Biochemist: Which surface does the binder cover on this helix-turn-helix protein?

The target: MATTPSALPEAVLAAISAGKNIIRAYREHLGYAIEDVAVTSGLTVEEIELIETGHRFDKGYRDRLARALGLPEGTFVEDSDIPDAA

The starting design, a 90-residue minibinder: SKLKKKIKRMEKQLKRNKKRFYKAFNRMANLYNLRKQQMKSASGKKKKLYRKYLRRMRNILQRKYKKFKKQVKEREKEIKKLKKKLKKLS

In silico complex, binder last:
């Protein structure tokens, strides 16, 4: 498993450009069902569905999903990870 | 001395908030730079798609940085005002 994120597959980039959530795009590109990822990540199907539709979960959840997909931590960094308050 | 303790708490909180911000900000900025290098190695449609993705990331980083710098400036002004008040009372 690489310690830095690999180049994004063209299929993932195309899906993101069309408005798809990046986690869903990557999962589908790799051929995993949500149920498969739930088993590997320890998240529920419902939690994964909410994350893939844009509901906010802490970055630990997205890093667990990256690991479950065989991807490095930090693959799914979002703007919500950066605090607003000084 | 109540005022002195308040000032010290505010300074500590600002320092903690700066650390939290830069940890997360630098993590995303590093990803942005990595993806930018990956885009330079791409061609055709993949490169155009990468450019769109990176433009969105850059805009996020710029917006967060501007907001954070403004808030830091505001907190520093608040602390400065309290320090002036403390000096007059002592």
């Amino acid at each position: 498993m690489a310690t830095t994120p690999s180049a994004l597959p063209e299929a993932v980039l195309a899906a993101i450009s069309a408005g798809k959530n990046i986690i869903r795009a990557y999962r589908e590109h790799l051929g995993y069902a949500i149920e498969d990822v739930a088993v590997t990540s320890g998240l529920t199907v419902e939690e994964i569905e909410l994350i893939e539709t844009g509901h906010r979960f802490d970055k630990g959840y997205r890093d667990r999903l990256a690991r479950a997909l065989g991807l490095p931590e930090g693959t799914f960094v979002e703007d919500s990870d950066i605090p607003d308050a000084a | 001395s109540k005022l002195k303790k308040k000032i010290k708490r505010m300074e500590k909180q600002l320092k903690r908030n700066k650390k939290r911000f830069y940890k997360a900000f630098n993590r995303m900025a590093n990803l942005y730079n990595l993806r930018k290098q990956q885009m330079k190695s791409a061609s055709g449609k993949k490169k155009k798609l990468y450019r769109k993705y990176l433009r969105r990331m850059r805009n996020i980083l710029q917006r967060k940085y501007k907001k954070f710098k403004k808030q830091v400036k505001e907190r520093e002004k608040e602390i400065k005002k309290l320090k002036k008040k403390l000096k007059k009372l002592s």

Structural biologist: Its two helices cover the target's N-terminal loop around P5 and L8, the helix bearing L13, and the acidic C-terminal stretch from V77 to A86. Nothing here is assayed; structures and binding effects alike are model predictions.

Biochemist: Before I order a mutant with N17W and Q38M, does it hurt binding?

Structural biologist: Yes, predicted binding suffers. W17 spreads over target P83 to A86, trading a backbone hydrogen bond at A86 for one at A85. M38 cannot keep glutamine's bond to the target's P5 backbone, and binder K46 loses its bond to target L8. Those polar losses may outweigh the added surface.

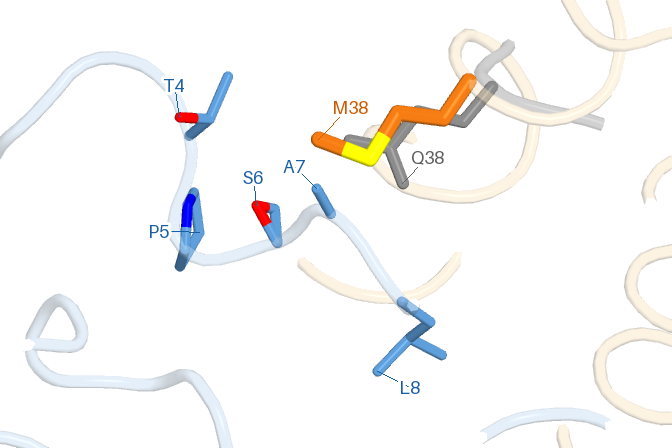
Q38M beside target residues T4 to L8, with the old side chain gray, the new one orange and the target blue. In every panel, a dashed line is a polar contact in that particular model; the description keeps to bonds found in a majority of the models.

Biochemist: Would R35H with Q38H lose grip?

Structural biologist: No, the modelled grip stays about the same. H35 still touches target L8 but drops the bond to S6, while H38 bonds to the target backbone at P5 and A7, perhaps compensating.

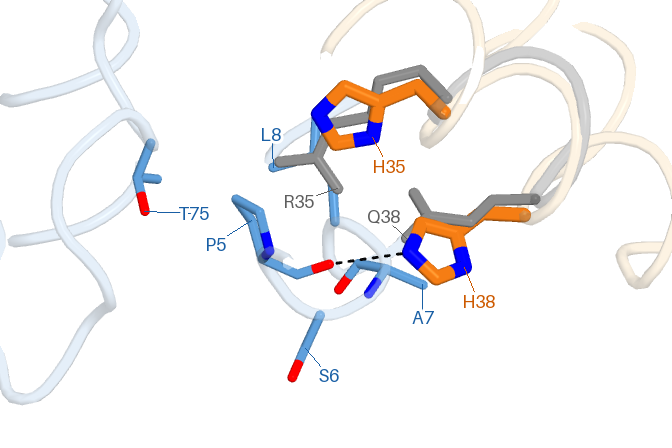
Q38H and R35H with target P5 to L8 and T75.

Biochemist: Do K45E and R56H help or hurt?

Structural biologist: Neither, by prediction. Binder position 45 only grazes target E10 with either charge, and H56 gives up a marginal touch on target I16.

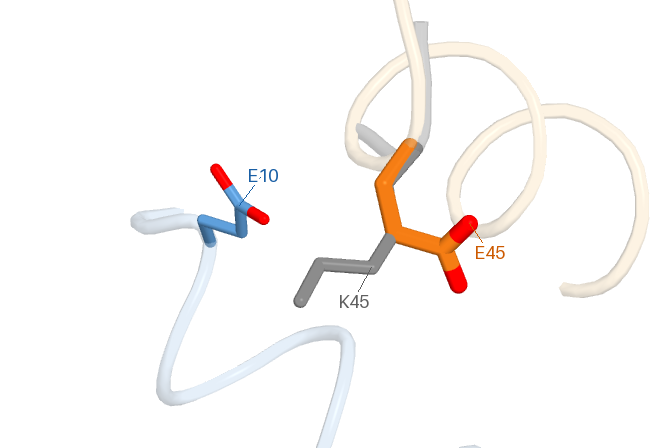
K45E beside target E10.

Biochemist: Would ordering A24L with F25G cost me binding?

Structural biologist: Yes, predicted binding suffers badly, and no reliable complex emerges. Binder A24 sits against target I82, which F25 brushes. Leucine may crowd that spot, or glycine may destabilize the binder's first helix.

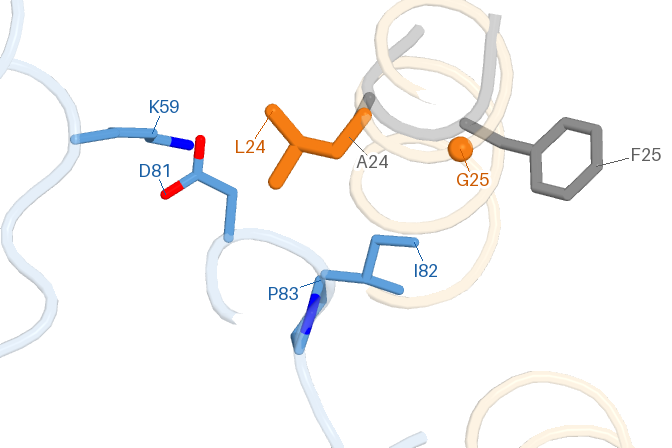
A24L and F25G with target K59, D81, I82 and P83.

Biochemist: Would the grip loosen with K46T and Y53Q?

Structural biologist: Yes, drastically in the model, which cannot place the binder with confidence. Binder K46 bonds to the target's L8 backbone and lies against E10 and L13, while Y53 covers L8 and L13. Shorter polar replacements probably leave those leucines poorly covered.

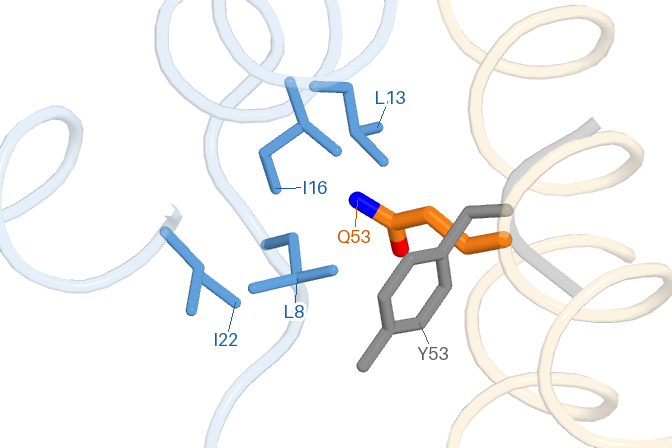
Y53Q laid onto the earlier pose, with target L8, L13, I16 and I22.

Biochemist: Say whether M28Y with Y53L helps or hurts.

Structural biologist: It helps, by prediction, and becomes the current lead. Y28 keeps methionine's contacts with target V77, E78 and I82 and adds D79. L53 leaves target L8 and L13 for I16, a natural hydrophobic partner. Binder R63 loses its salt bridge to target D79, yet the pair comes out ahead.

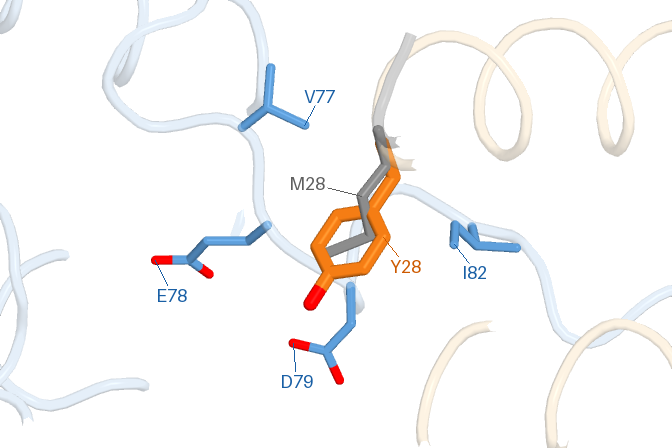
M28Y against target V77, E78, D79 and I82.

Biochemist: Before I add K45R and K46H, do they hurt?

Structural biologist: No, they look essentially neutral in the model. R45 gains a salt bridge with target E10, and H46 keeps the bond to the target's L8 backbone but leaves L13. Binder K52 loses a backbone bond to target S17, so gains and losses may cancel.

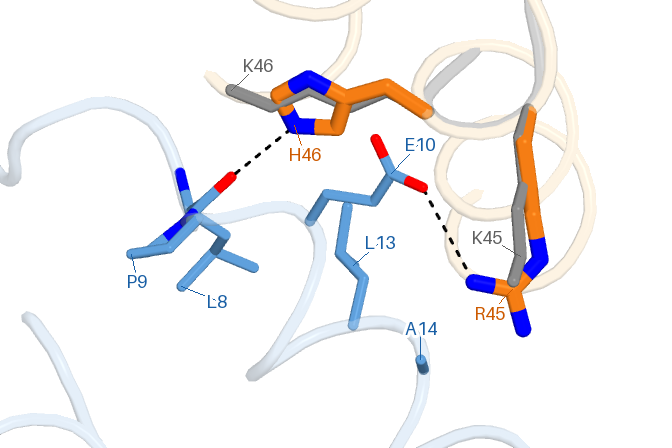
K46H and K45R with target L8, P9, E10, L13 and A14.

Biochemist: Would a mutant carrying F21Y and R35E lose grip?

Structural biologist: Yes, its predicted grip loosens. Y21 meets target I82 as phenylalanine does, but E35 loses arginine's bond to the target's S6 backbone and nearly leaves L8. Histidine tolerates losing that bond, so I suspect the lost L8 contact or the negative charge, without excluding tyrosine's hydroxyl.

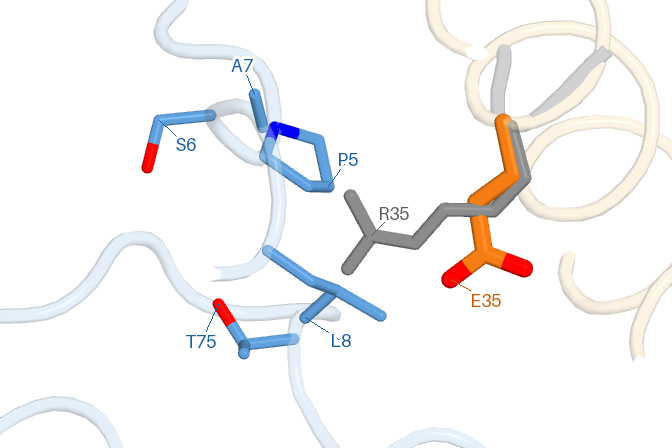
R35E near target P5 to L8 and T75.

Biochemist: Is Q38H with I60A a help or a hindrance?

Structural biologist: A predicted help, and this mutant becomes the current lead. H38 lies against target S6 and A7, without glutamine's backbone bonds. The smaller A60 still touches target D79, and binder R63 regains its salt bridge there, perhaps because it has more room. Binder R35 shifts its backbone bond from target S6 to T75. Neither swap can take sole credit.

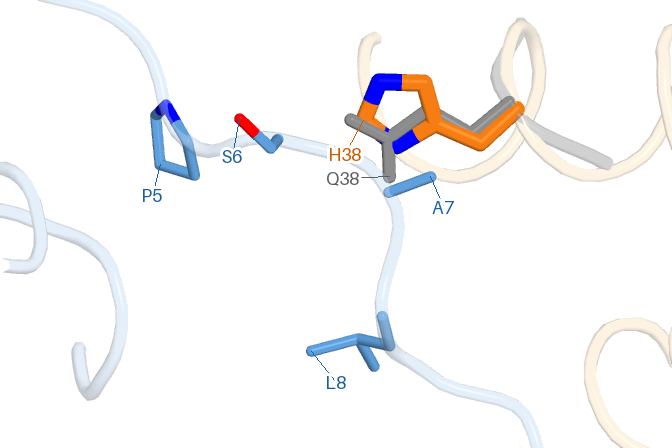
Q38H beside target P5, S6, A7 and L8.

Biochemist: If I order R35H with R56K, does binding suffer?

Structural biologist: No, the prediction is essentially neutral. H35 loses the bond to target T75 but retains L8, and K56 gives up only a faint contact with target I16.

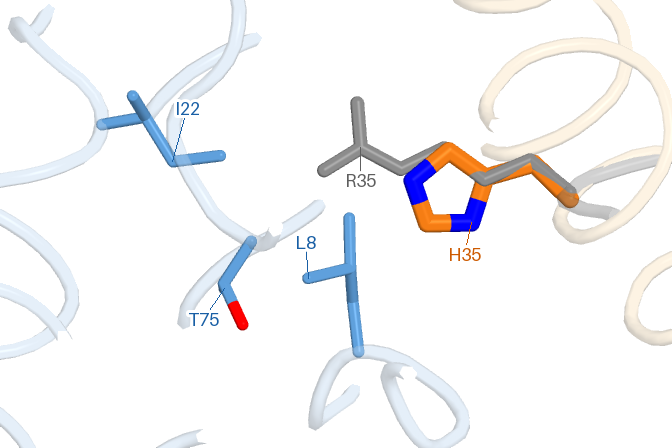
R35H with target L8, I22 and T75.

Biochemist: Would K48R and Y65M weaken the hold?

Structural biologist: No, the expected hold is about the same. Neither binder position touches the target consistently, before or after.

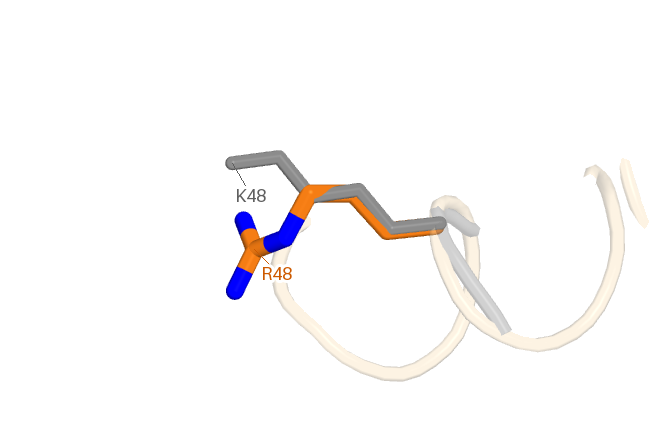
K48R, with no target residue close enough to draw.

Biochemist: Say whether L49S with Y50K helps or hurts.

Structural biologist: It hurts predicted binding severely, and the pose shifts. S49 abandons leucine's contacts with target L13 and A14. K50 meets target S17, losing tyrosine's cover of L8 and L13 and its bond to the L8 backbone. Binder R27 also loses its salt bridge to target D63. That hydrophobic patch probably anchors the binder.

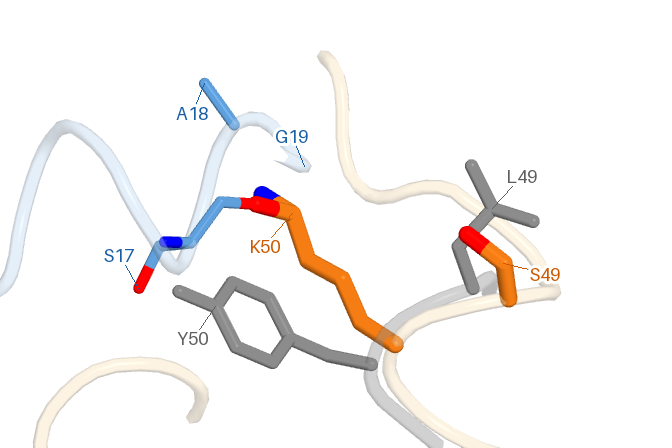
Y50K and L49S, with the old binder laid onto the new pose, near target S17, A18 and G19.

Biochemist: Before L34I and K81A go on the order sheet, do they hurt?

Structural biologist: No, they are computed to be about neutral. Binder position 34 moves its contact from target P5 to neighbouring T4, and position 81 stays off the interface.

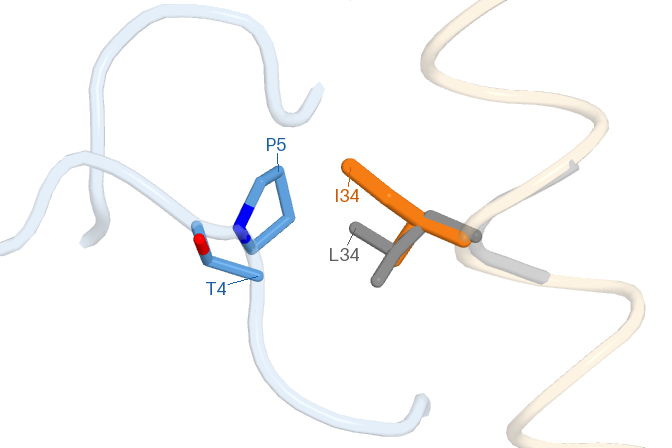
L34I beside target T4 and P5.

Biochemist: Would K19A with Y65M lose grip?

Structural biologist: No, the modelled grip hardly changes. Both binder positions lack lasting contact with the target, with old or new side chains.

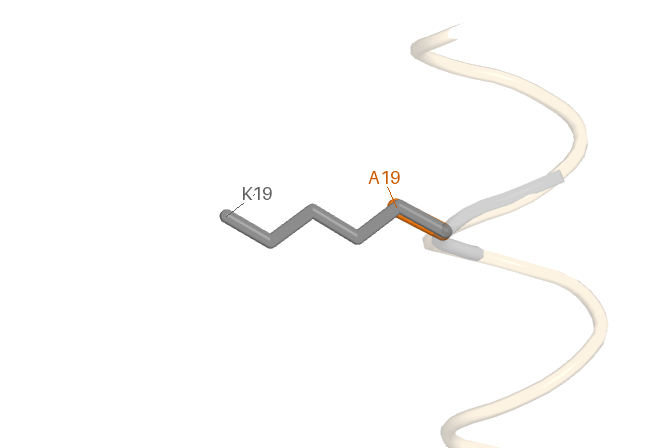
K19A, with no target residue within drawing range.

Biochemist: Do R35H and K84A help or hurt?

Structural biologist: Neither, the model says. H35 again keeps target L8 and drops the T75 bond, which seems dispensable. Binder position 84 is outside the interface either way.

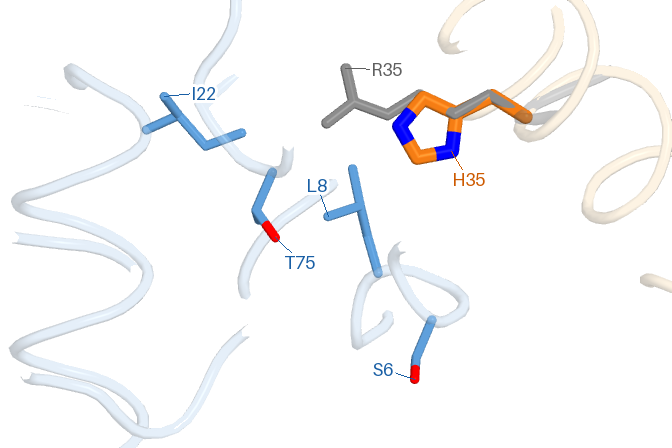
R35H with target S6, L8, I22 and T75.

Biochemist: Would I harm binding by ordering Y28M with L34I?

Structural biologist: No, predicted binding is about level. M28 now reaches the same target residues as tyrosine, V77, E78, D79 and I82, while I34 again moves from target P5 to T4. So the ring looks optional, and the earlier gain may owe more to Y53L, though that swap is never isolated.

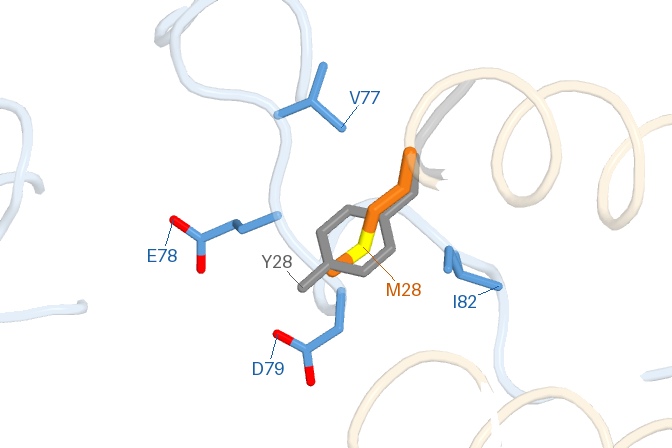
Y28M against target V77, E78, D79 and I82.

Biochemist: Would the grip slacken with L53M and F68Y?

Structural biologist: No, it is expected to hold about steady. M53 exchanges target I16 for L8 and L13, staying on hydrophobic surface. Y68 loses phenylalanine's contact with target A86 at little apparent cost.

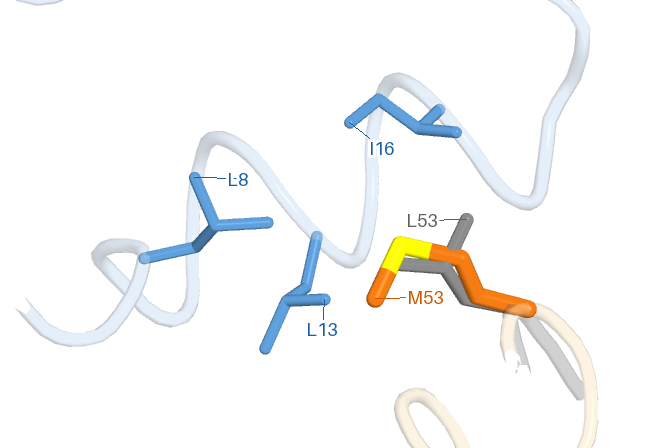
L53M with target L8, L13 and I16.

Biochemist: Say whether R20M with L34D helps or hurts.

Structural biologist: Neither, by prediction. M20 keeps only a trace of arginine's contact with target P83, and D34 moves from target P5 to T4. Even a charge is tolerated there, perhaps because that end of the target is exposed.

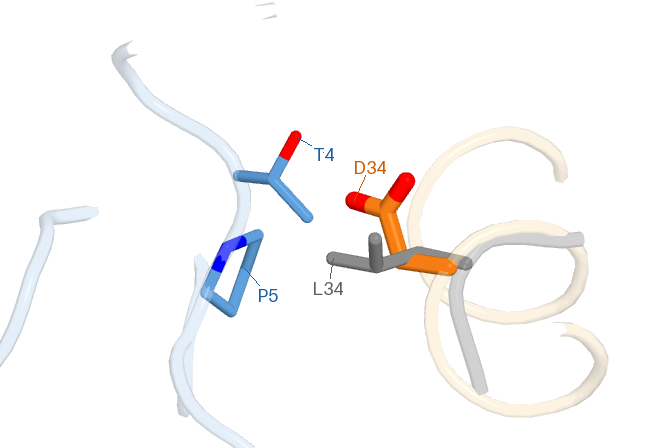
L34D beside target T4 and P5.

Biochemist: Which design comes out best overall?

Structural biologist: The current lead, carrying M28Y, Y53L, Q38H and I60A. It is predicted to bind far better than the start, with a confidently modelled interface.

Its sequence: SKLKKKIKRMEKQLKRNKKRFYKAFNRYANLYNLRKQHMKSASGKKKKLYRKLLRRMRNALQRKYKKFKKQVKEREKEIKKLKKKLKKLS

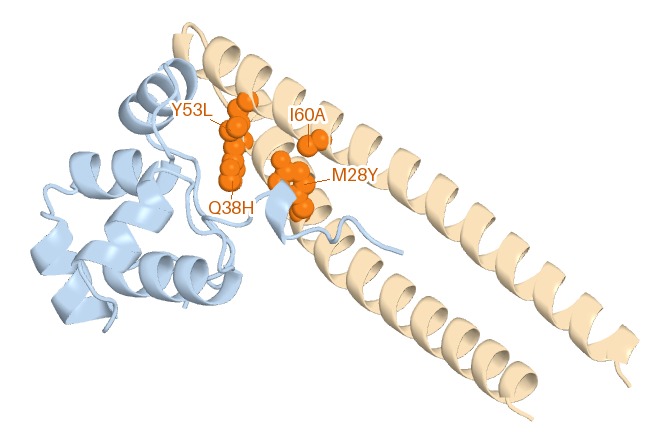
The final complex, with the target pale blue, the binder pale orange and side chains that differ from the start as orange spheres.

Biochemist: So what does this target want from a binder?

Structural biologist: The predictions favor hydrophobic cover for target L8, L13, A14 and I16, from binder L49, Y50 and leucine or methionine at 53. Binder Y50 and lysine or histidine at 46 also bond to the target's L8 backbone. Around target I82, they favor keeping binder F21, small A24 and helix-friendly F25, with tyrosine or methionine at 28.

Arginine or histidine suits binder position 35, and H38 with A60 is favored as a pair. Binder R27, R63 and K64 pair with target D63, D79 and D84, while binder N17 and Q71 bond to the backbone of the target's tail, though none is tested alone. Binder positions 34, 45 and 56 look permissive.

Since the swaps come in pairs, the cautions do too. The predictions argue most strongly against polar replacements at binder 49 and 50, short polar ones at 46 and 53, and bulk at 24 with glycine at 25. They also disfavor E35 with Y21, and W17 with M38.